# Mutating an antibody Fv against a RelE/ParE family toxin

The surface this antibody covers combines a helix and a strand near the target's N-terminus with strands and a helix from its C-terminal region. It mixes histidines and basic side chains with hydrophobic ones. The target is a RelE/ParE family toxin of a type II toxin-antitoxin system, from the Terrabacteria group.

Target sequence: MAKVHYSHIALKDLQDLSGYILDNWGEHVAQRVLKKITTDIRKLEQYPTLGADLGKIIDVPTDYRYIFSEKNYVFYRIRADSIHIIRVLNEQQDYMQQLFG

Starting Fv: VH: QVQLQQSGPRLVRPSQTLSLTCAISGDSISNEDYSWSWIRQSPSRGLEWLGRTYYLVRWRNDYAVSVKSRITVNPDTSRNQFTLQLNSVTPEDTALYYCARGDEFTEDFDIWGQGTLVTVSS VL: QSALTQPASVSGSPGQSITISCTGTSSDIGYYDYVSWYQQHPDKAPKVLLYEVSERASGVSSRFSGSKSGNTASLTISGLQAEDQADYHCSSNTGGFTFVFGGGTKLTVL

The two are predicted to dock like this:
Amino acid sequence: MAKVHYSHIALKDLQDLSGYILDNWGEHVAQRVLKKITTDIRKLEQYPTLGADLGKIIDVPTDYRYIFSEKNYVFYRIRADSIHIIRVLNEQQDYMQQLFG
Amino acid sequence: QVQLQQSGPRLVRPSQTLSLTCAISGDSISNEDYSWSWIRQSPSRGLEWLGRTYYLVRWRNDYAVSVKSRITVNPDTSRNQFTLQLNSVTPEDTALYYCARGDEFTEDFDIWGQGTLVTVSS
Amino acid sequence: QSALTQPASVSGSPGQSITISCTGTSSDIGYYDYVSWYQQHPDKAPKVLLYEVSERASGVSSRFSGSKSGNTASLTISGLQAEDQADYHCSSNTGGFTFVFGGGTKLTVL
């Protein structure tokens, strides 16, 4: 079973998301949304290929995959014993620009 | 086998810029699994992380608050190396300087350079 | 800013177990499980022993173990050997951006 590891930036993405939800909808909603997202991410430990293969969707070679949870894209990649969470980006953001730059 | 080889001057005068280079062999500086840090050690402050550069989707930098106004860490992909520049040094910057590879996802520094003792004095 | 606190020195006899503490705040140790431990012999660079609180680096003896409770991480060395005499450093990530080190602990094996 692969272990999920977050990049430093993905942890910041989650902290920023939590803060945004807290400021706009309160603590209960923030906790529920973050719990759902982290629960969906944890499923990747058992089902690494659950997310869509980004390399088949865009015309750029990449080993990134993604899942969608609570209006956020979770970009990740698979390593031998690890799932690397690269970014957590909201659907309303320019997430392709944020991811690739 | 991955190795880090340091180079640079060992004596720097106050108010000048300290510049060190770390050459990487056996791995690429663009490897998205790793980050490339400078860490220094002195008797009074122990080990002190200064900053890093790394490629995760794009090039990024993070710097310690204590030196953020004076530090630059730059990658050089063509030479597979990275540099430290620390401006406006004082004798308090006298230390043994290390470069180190860090795992971006586990937060450990698993490979270190040999160290360069830099003295800042008149 | 937070600093990680370690005892300045610890000693033990061959065959004994010792524990080195590393205490910080919720923002550097309590909240995240990004605690690492390094062994440093005289005139050598540090060598990683443990990462993610308790995971042993490749080739590290099972005599080295780690744990965390609240804002304190601990390194335990069982079956002390003369070669364990060294400085030991803890480190943590602060808020996902920066790293801090403890002041270091000198272990003497008597």
């Amino acid at each position: 079973m692969a272990k999920v590891h977050y990049s430093h930036i993905a942890l910041k993405d989650l902290q920023d998301l939590s803060g945004y939800i807290l400021d706009n909808w309160g603590e209960h909603v923030a906790q529920r949304v973050l719990k759902k997202i982290t629960t969906d991410i944890r499923k990747l430990e058992q089902y690494p290929t659950l997310g869509a293969d980004l390399g088949k969707i865009i015309d750029v070679p990449t080993d990134y995959r993604y899942i969608f949870s609570e209006k956020n894209y979770v970009f990740y990649r698979i390593r031998a014993d690890s799932i690397h969470i690269i970014r957590v980006l909201n659907e309303q953001q320019d997430y392709m620009q944020q991811l690739f730059g | 086998q991955v190795q880090l080889q340091q180079s640079g001057p060992r004596l720097v005068r106050p108010s000048q810029t300290l510049s060190l280079t770390c050459a990487i062999s056996g791995d690429s500086i663009s490897n998205e699994d790793y980050s490339w840090s400078w860490i220094r050690q002195s008797p009074s402050r122990g080990l002190e992380w200064l900053g890093r550069t790394y490629y995760l989707v794009r090039w990024r930098n993070d710097y310690a608050v204590s030196v953020k106004s004076r530090i630059t860490v730059n990658p050089d992909t063509s030479r597979n190396q990275f540099t430290l520049q620390l401006n406006s040094v004082t004798p308090e910057d006298t230390a043994l300087y290390y470069c180190a590879r860090g795992d971006e996802f586990t937060e450990d520094f698993d490979i270190w350079g040999q160290g360069t003792l830099v003295t800042v004095s008149s | 800013q937070s600093a990680l606190t370690q005892p300045a020195s610890v000693s033990g006899s061959p065959g004994q177990s010792i524990t080195i503490s590393c205490t910080g705040t919720s923002s550097d140790i309590g909240y995240y499980d990004y605690v690492s431990w390094y062994q440093q012999h005289p005139d050598k660079a540090p060598k990683v022993l443990l990462y993610e609180v308790s995971e042993r680096a490749s080739g590290v003896s099972s005599r080295f173990s780690g744990s965390k409770s609240g804002n304190t991480a601990s390194l335990t060395i069982s079956g002390l050997q003369a070669e364990d005499q060294a400085d030991y450093h803890c480190s943590s990530n602060t808020g996902g951006f920066t790293f801090v080190f403890g002041g270091g602990t000198k272990l003497t094996v008597l």

Antibody residues carry the prefix VH or VL, and all others belong to the toxin. Numbering runs sequentially along each chain and follows no antibody scheme. All structures and outcomes here are computed, not measured, and real binding may differ. Each round is compared with the parent, the best design up to that point.

## Round 1: VH F105V

With VH F105V, predicted affinity falls. In the parent, this CDR-H3 phenylalanine lies against toxin H5, Y6, S7, R77, H84 and I86. Valine is probably too short to span that patch, although the variant cannot be placed reliably enough to tell.

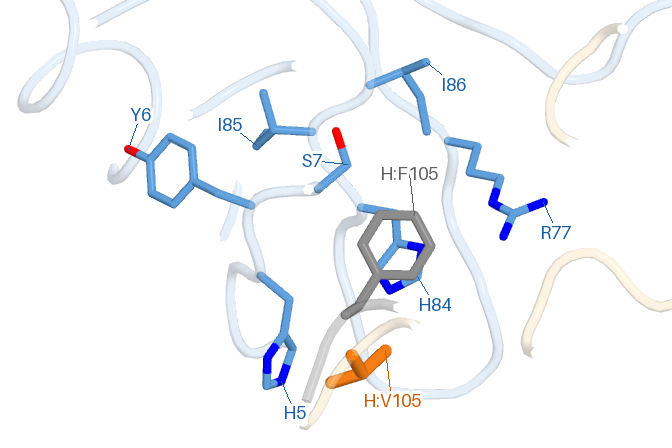
VH F105V beside toxin H5, Y6, H84 and I86, with the old side chain gray, the new one orange and toxin residues blue. Here and below, any dashes link polar atoms that lie close in one sampled model; the text goes by what most predictions agree on, which may be fewer bonds.

## Round 2: VH D33Y

VH D33Y, in CDR-H1, lowers predicted affinity. The aspartate forms salt bridges with toxin R77 and R79, which a neutral tyrosine cannot do. Lost charge pairing is a plausible cause, but the variant's binding geometry is uncertain.

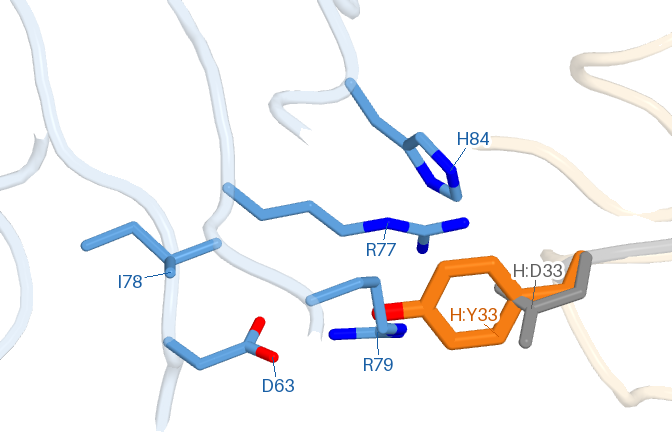
VH D33Y laid onto the parent's pose, near toxin R77, R79 and H84.

## Round 3: VH F105H

Predicted affinity falls with VH F105H. No dependable pose emerges, but the result suggests that a ring alone is insufficient here: histidine is smaller and more polar than phenylalanine.

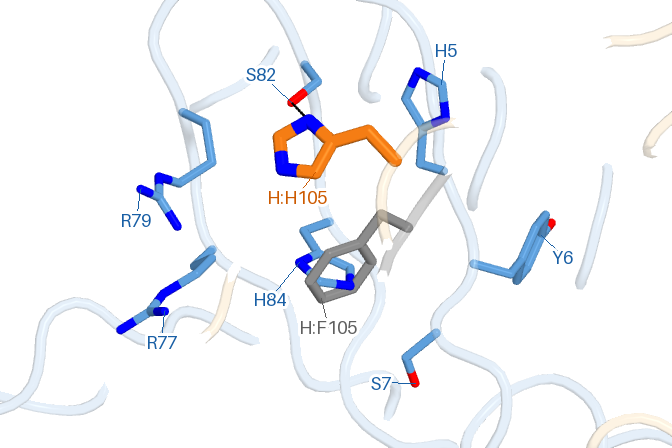
VH F105H with toxin H5, Y6, S7 and H84.

## Round 4: VH F105Q

VH F105Q brings a fall in predicted affinity. A flexible amide presumably replaces the broad nonpolar face poorly, though its contacts cannot be assigned with confidence. The starting design remains the parent.

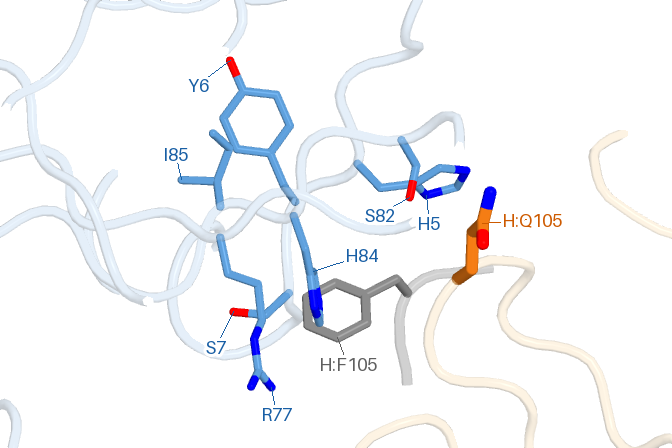
VH F105Q among toxin H5, Y6, R77 and H84.

## Round 5: VH E107H

With VH E107H, predicted affinity rises sharply. The CDR-H3 glutamate rests against toxin H8 and hydrogen-bonds to it. Histidine keeps both interactions and adds a hydrogen bond to the backbone of toxin Y6. That bond may explain the gain, since histidine can donate a hydrogen bond and a charged carboxylate can only accept one. This variant becomes the parent.

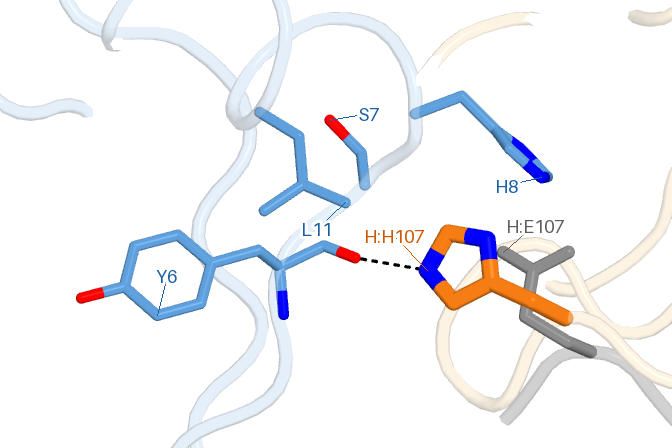
VH E107H beside toxin Y6, S7, H8 and L11.

## Round 6: VL Y31L

VL Y31L leaves predicted affinity about the same. Either side chain at this CDR-L1 position only grazes toxin Q15, so little seems to be at stake. Elsewhere, VH R58 comes near the similarly charged toxin R87. The mutation is not kept.

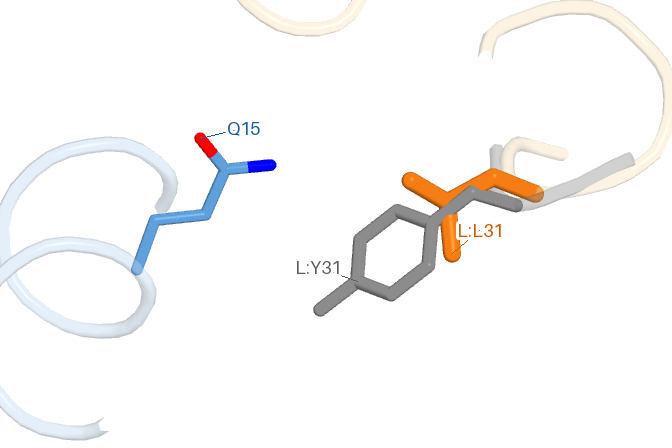
VL Y31L near toxin Q15.

## Round 7: VH Y54F

Predicted affinity holds steady with VH Y54F. Both rings sit against toxin I9 from CDR-H2, suggesting that the hydroxyl contributes little in this parent. A backbone hydrogen bond appears between VH E104 and toxin H8 without evident benefit, and tyrosine stays.

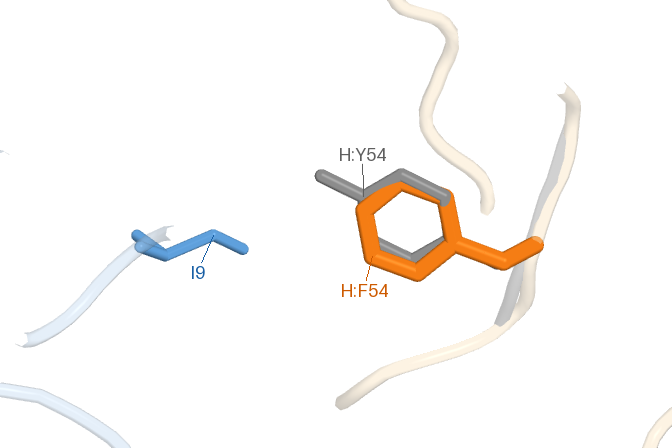
VH Y54F next to toxin I9.

## Round 8: VL Y31D

VL Y31D makes no appreciable difference to predicted affinity. Aspartate gives up the glancing contact with toxin Q15 and finds no lasting partner. VH H107 gains contact with toxin S7, and VL F97 with H8 and I9, but the parent is retained.

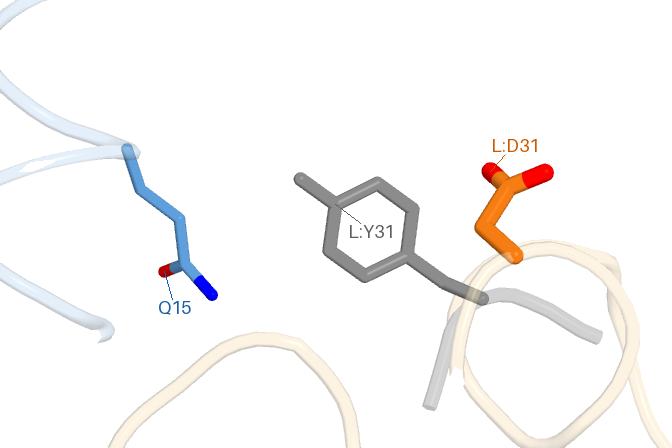
VL Y31D with toxin Q15.

## Round 9: VH L56F

VH L56F produces a large rise in predicted affinity. The CDR-H2 leucine contacts only toxin I86, whereas phenylalanine reaches I9, I86 and R87. The larger ring appears to bridge the N-terminal helix and a strand, covering more nonpolar surface.

The interface also shifts elsewhere. VL E55 gains a salt bridge with toxin K3, while VH E32 loses its hydrogen bond to Y64 and its salt bridge with R77, and VH V57 leaves Y64. The mutation joins VH E107H in the parent.

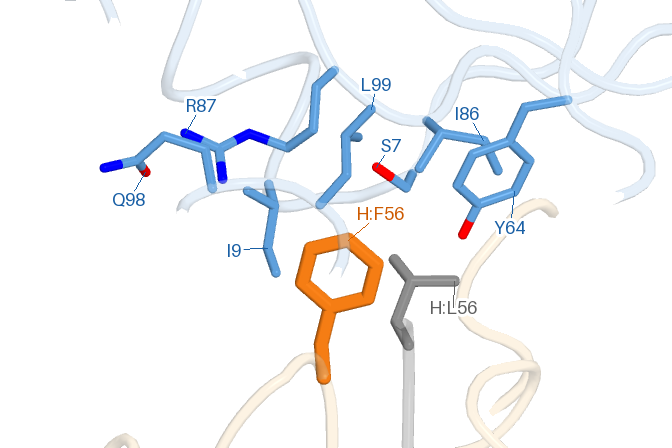
VH L56F among toxin I9, Y64, I86 and R87.

## Round 10: VL F97W

Predicted affinity is essentially unchanged by VL F97W. Both CDR-L3 side chains lean on toxin K12, and the larger indole finds no additional partner. Phenylalanine is retained.

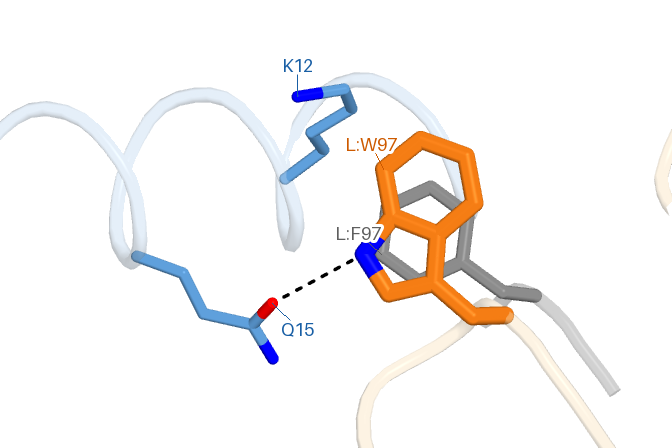
VL F97W beside toxin K12 and Q15.

## Round 11: VH F105R

With VH F105R, predicted affinity falls steeply. Arginine still touches toxin H5 and H84 but loses Y6, S7 and I86. It also brings positive charge to a basic region, which may add to the cost. VL Y34 gains contacts with toxin Y6, and VL Y32 trades its Q15 hydrogen bond for contact with L11. The mutation is discarded.

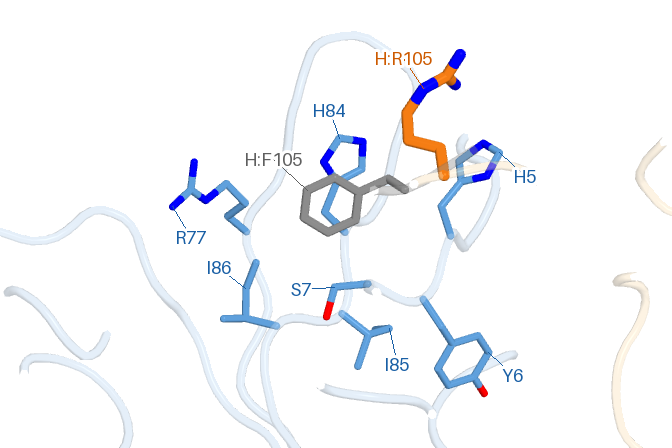
VH F105R with toxin H5, R77, H84 and I86.

## Round 12: VL N93L

Predicted affinity rises with VL N93L. The CDR-L3 asparagine has no consistent contact with the toxin, and leucine only brushes L11, so direct contact explains little. However, VL Y31 now lies against toxin Q15 and hydrogen-bonds to it, and VL Y32 meets L11. Leucine may therefore act by positioning the neighboring CDR-L1 loop. It is carried forward.

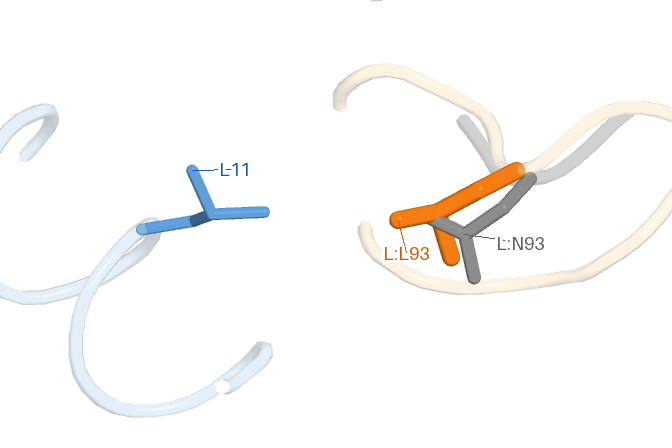
VL N93L near toxin L11.

## Round 13: VH F105Q

In the current parent, VH F105Q lowers predicted affinity. The glutamine residue touches toxin H5 and H84 and makes a backbone hydrogen bond to H5, but contacts with Y6, S7 and I86 disappear. So does the salt bridge between VH D33 and toxin R77. One hydrogen bond apparently cannot repay these losses, and phenylalanine stays.

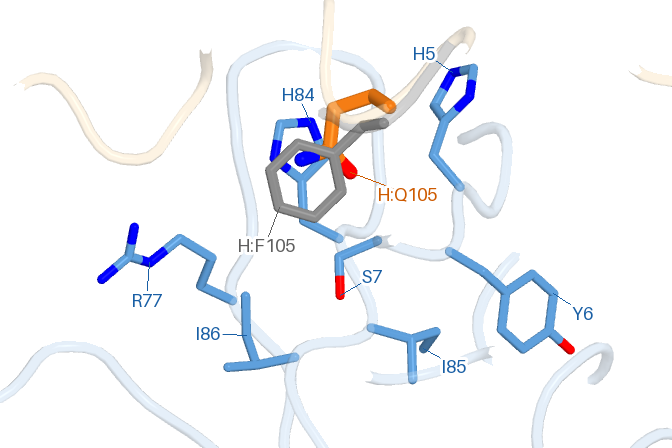
VH F105Q beside toxin H5, Y6, S7, H84 and I86.

## Round 14: VL F97L

VL F97L leaves predicted affinity level. In this parent, phenylalanine contacts toxin H8, L11, K12 and Q15. Leucine keeps only L11 and K12, and VL Y31 loses its hydrogen bond to Q15. The contacts do not explain why these losses cost so little. The parent stands.

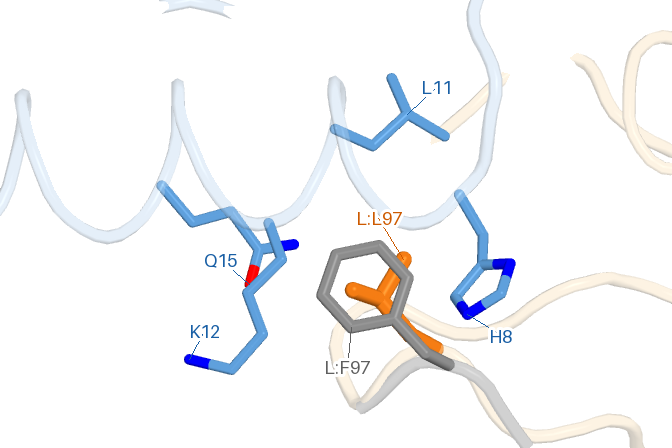
VL F97L with toxin H8, L11, K12 and Q15.

## Round 15: VH H107Y

Predicted affinity barely moves with VH H107Y. Histidine hydrogen-bonds to the backbone of toxin Y6 and rests against S7 and H8. Tyrosine bonds to the backbone of all three and rests against H8 and L11, while VH R52 loses contact with H8. The two polar rings seem to fill the same role, and histidine is kept.

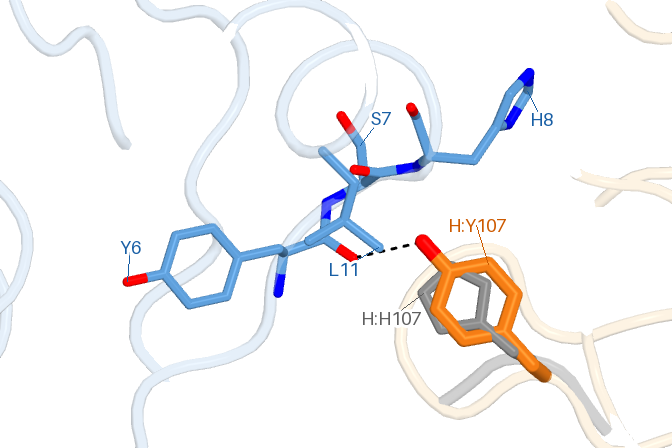
VH H107Y next to toxin Y6, S7, H8 and L11.

## The resulting design

The highest-ranked design carries VH E107H, VH L56F and VL N93L. Its predicted affinity is far above that of the start, and its interface is modelled with confidence.

Final Fv: VH: QVQLQQSGPRLVRPSQTLSLTCAISGDSISNEDYSWSWIRQSPSRGLEWLGRTYYFVRWRNDYAVSVKSRITVNPDTSRNQFTLQLNSVTPEDTALYYCARGDEFTHDFDIWGQGTLVTVSS VL: QSALTQPASVSGSPGQSITISCTGTSSDIGYYDYVSWYQQHPDKAPKVLLYEVSERASGVSSRFSGSKSGNTASLTISGLQAEDQADYHCSSLTGGFTFVFGGGTKLTVL

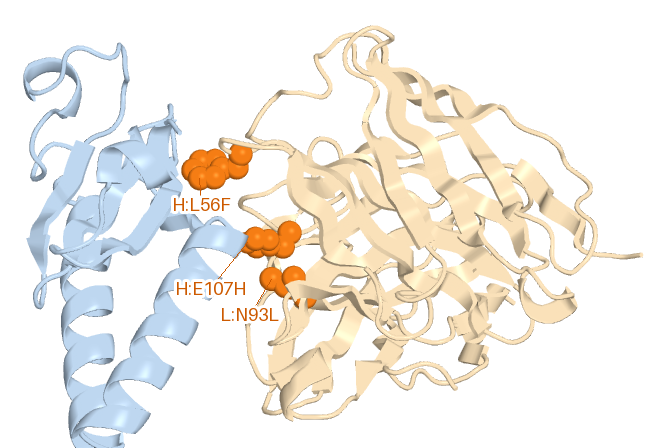
The whole complex, with the toxin pale blue, the Fv pale orange and the side chains that differ from the start as orange spheres.

## What this target wants from a binder

The predictions favor three aromatic VH side chains at the heart of the interface. Phenylalanine at VH 105 covers the patch around toxin H5, H84 and I86, and phenylalanine at VH 56 spans I9, I86 and R87. VH 107 is best served by a polar ring, histidine or tyrosine, that lies against toxin H8 and bonds to the Y6 backbone.

Around this core, acidic residues meet basic ones: VH D33 pairs with toxin R77, and VL E52 and VL E55, neither tested by mutation, pair with K3. Leucine is favored over asparagine at VL 93, perhaps indirectly. VL 31, VL 97 and VH 54 tolerate the mutations tried, at least in the parents tested.

The predictions argue against replacing VH D33 with a bulky neutral residue such as tyrosine and, most consistently, against a small, polar or positively charged side chain at VH 105.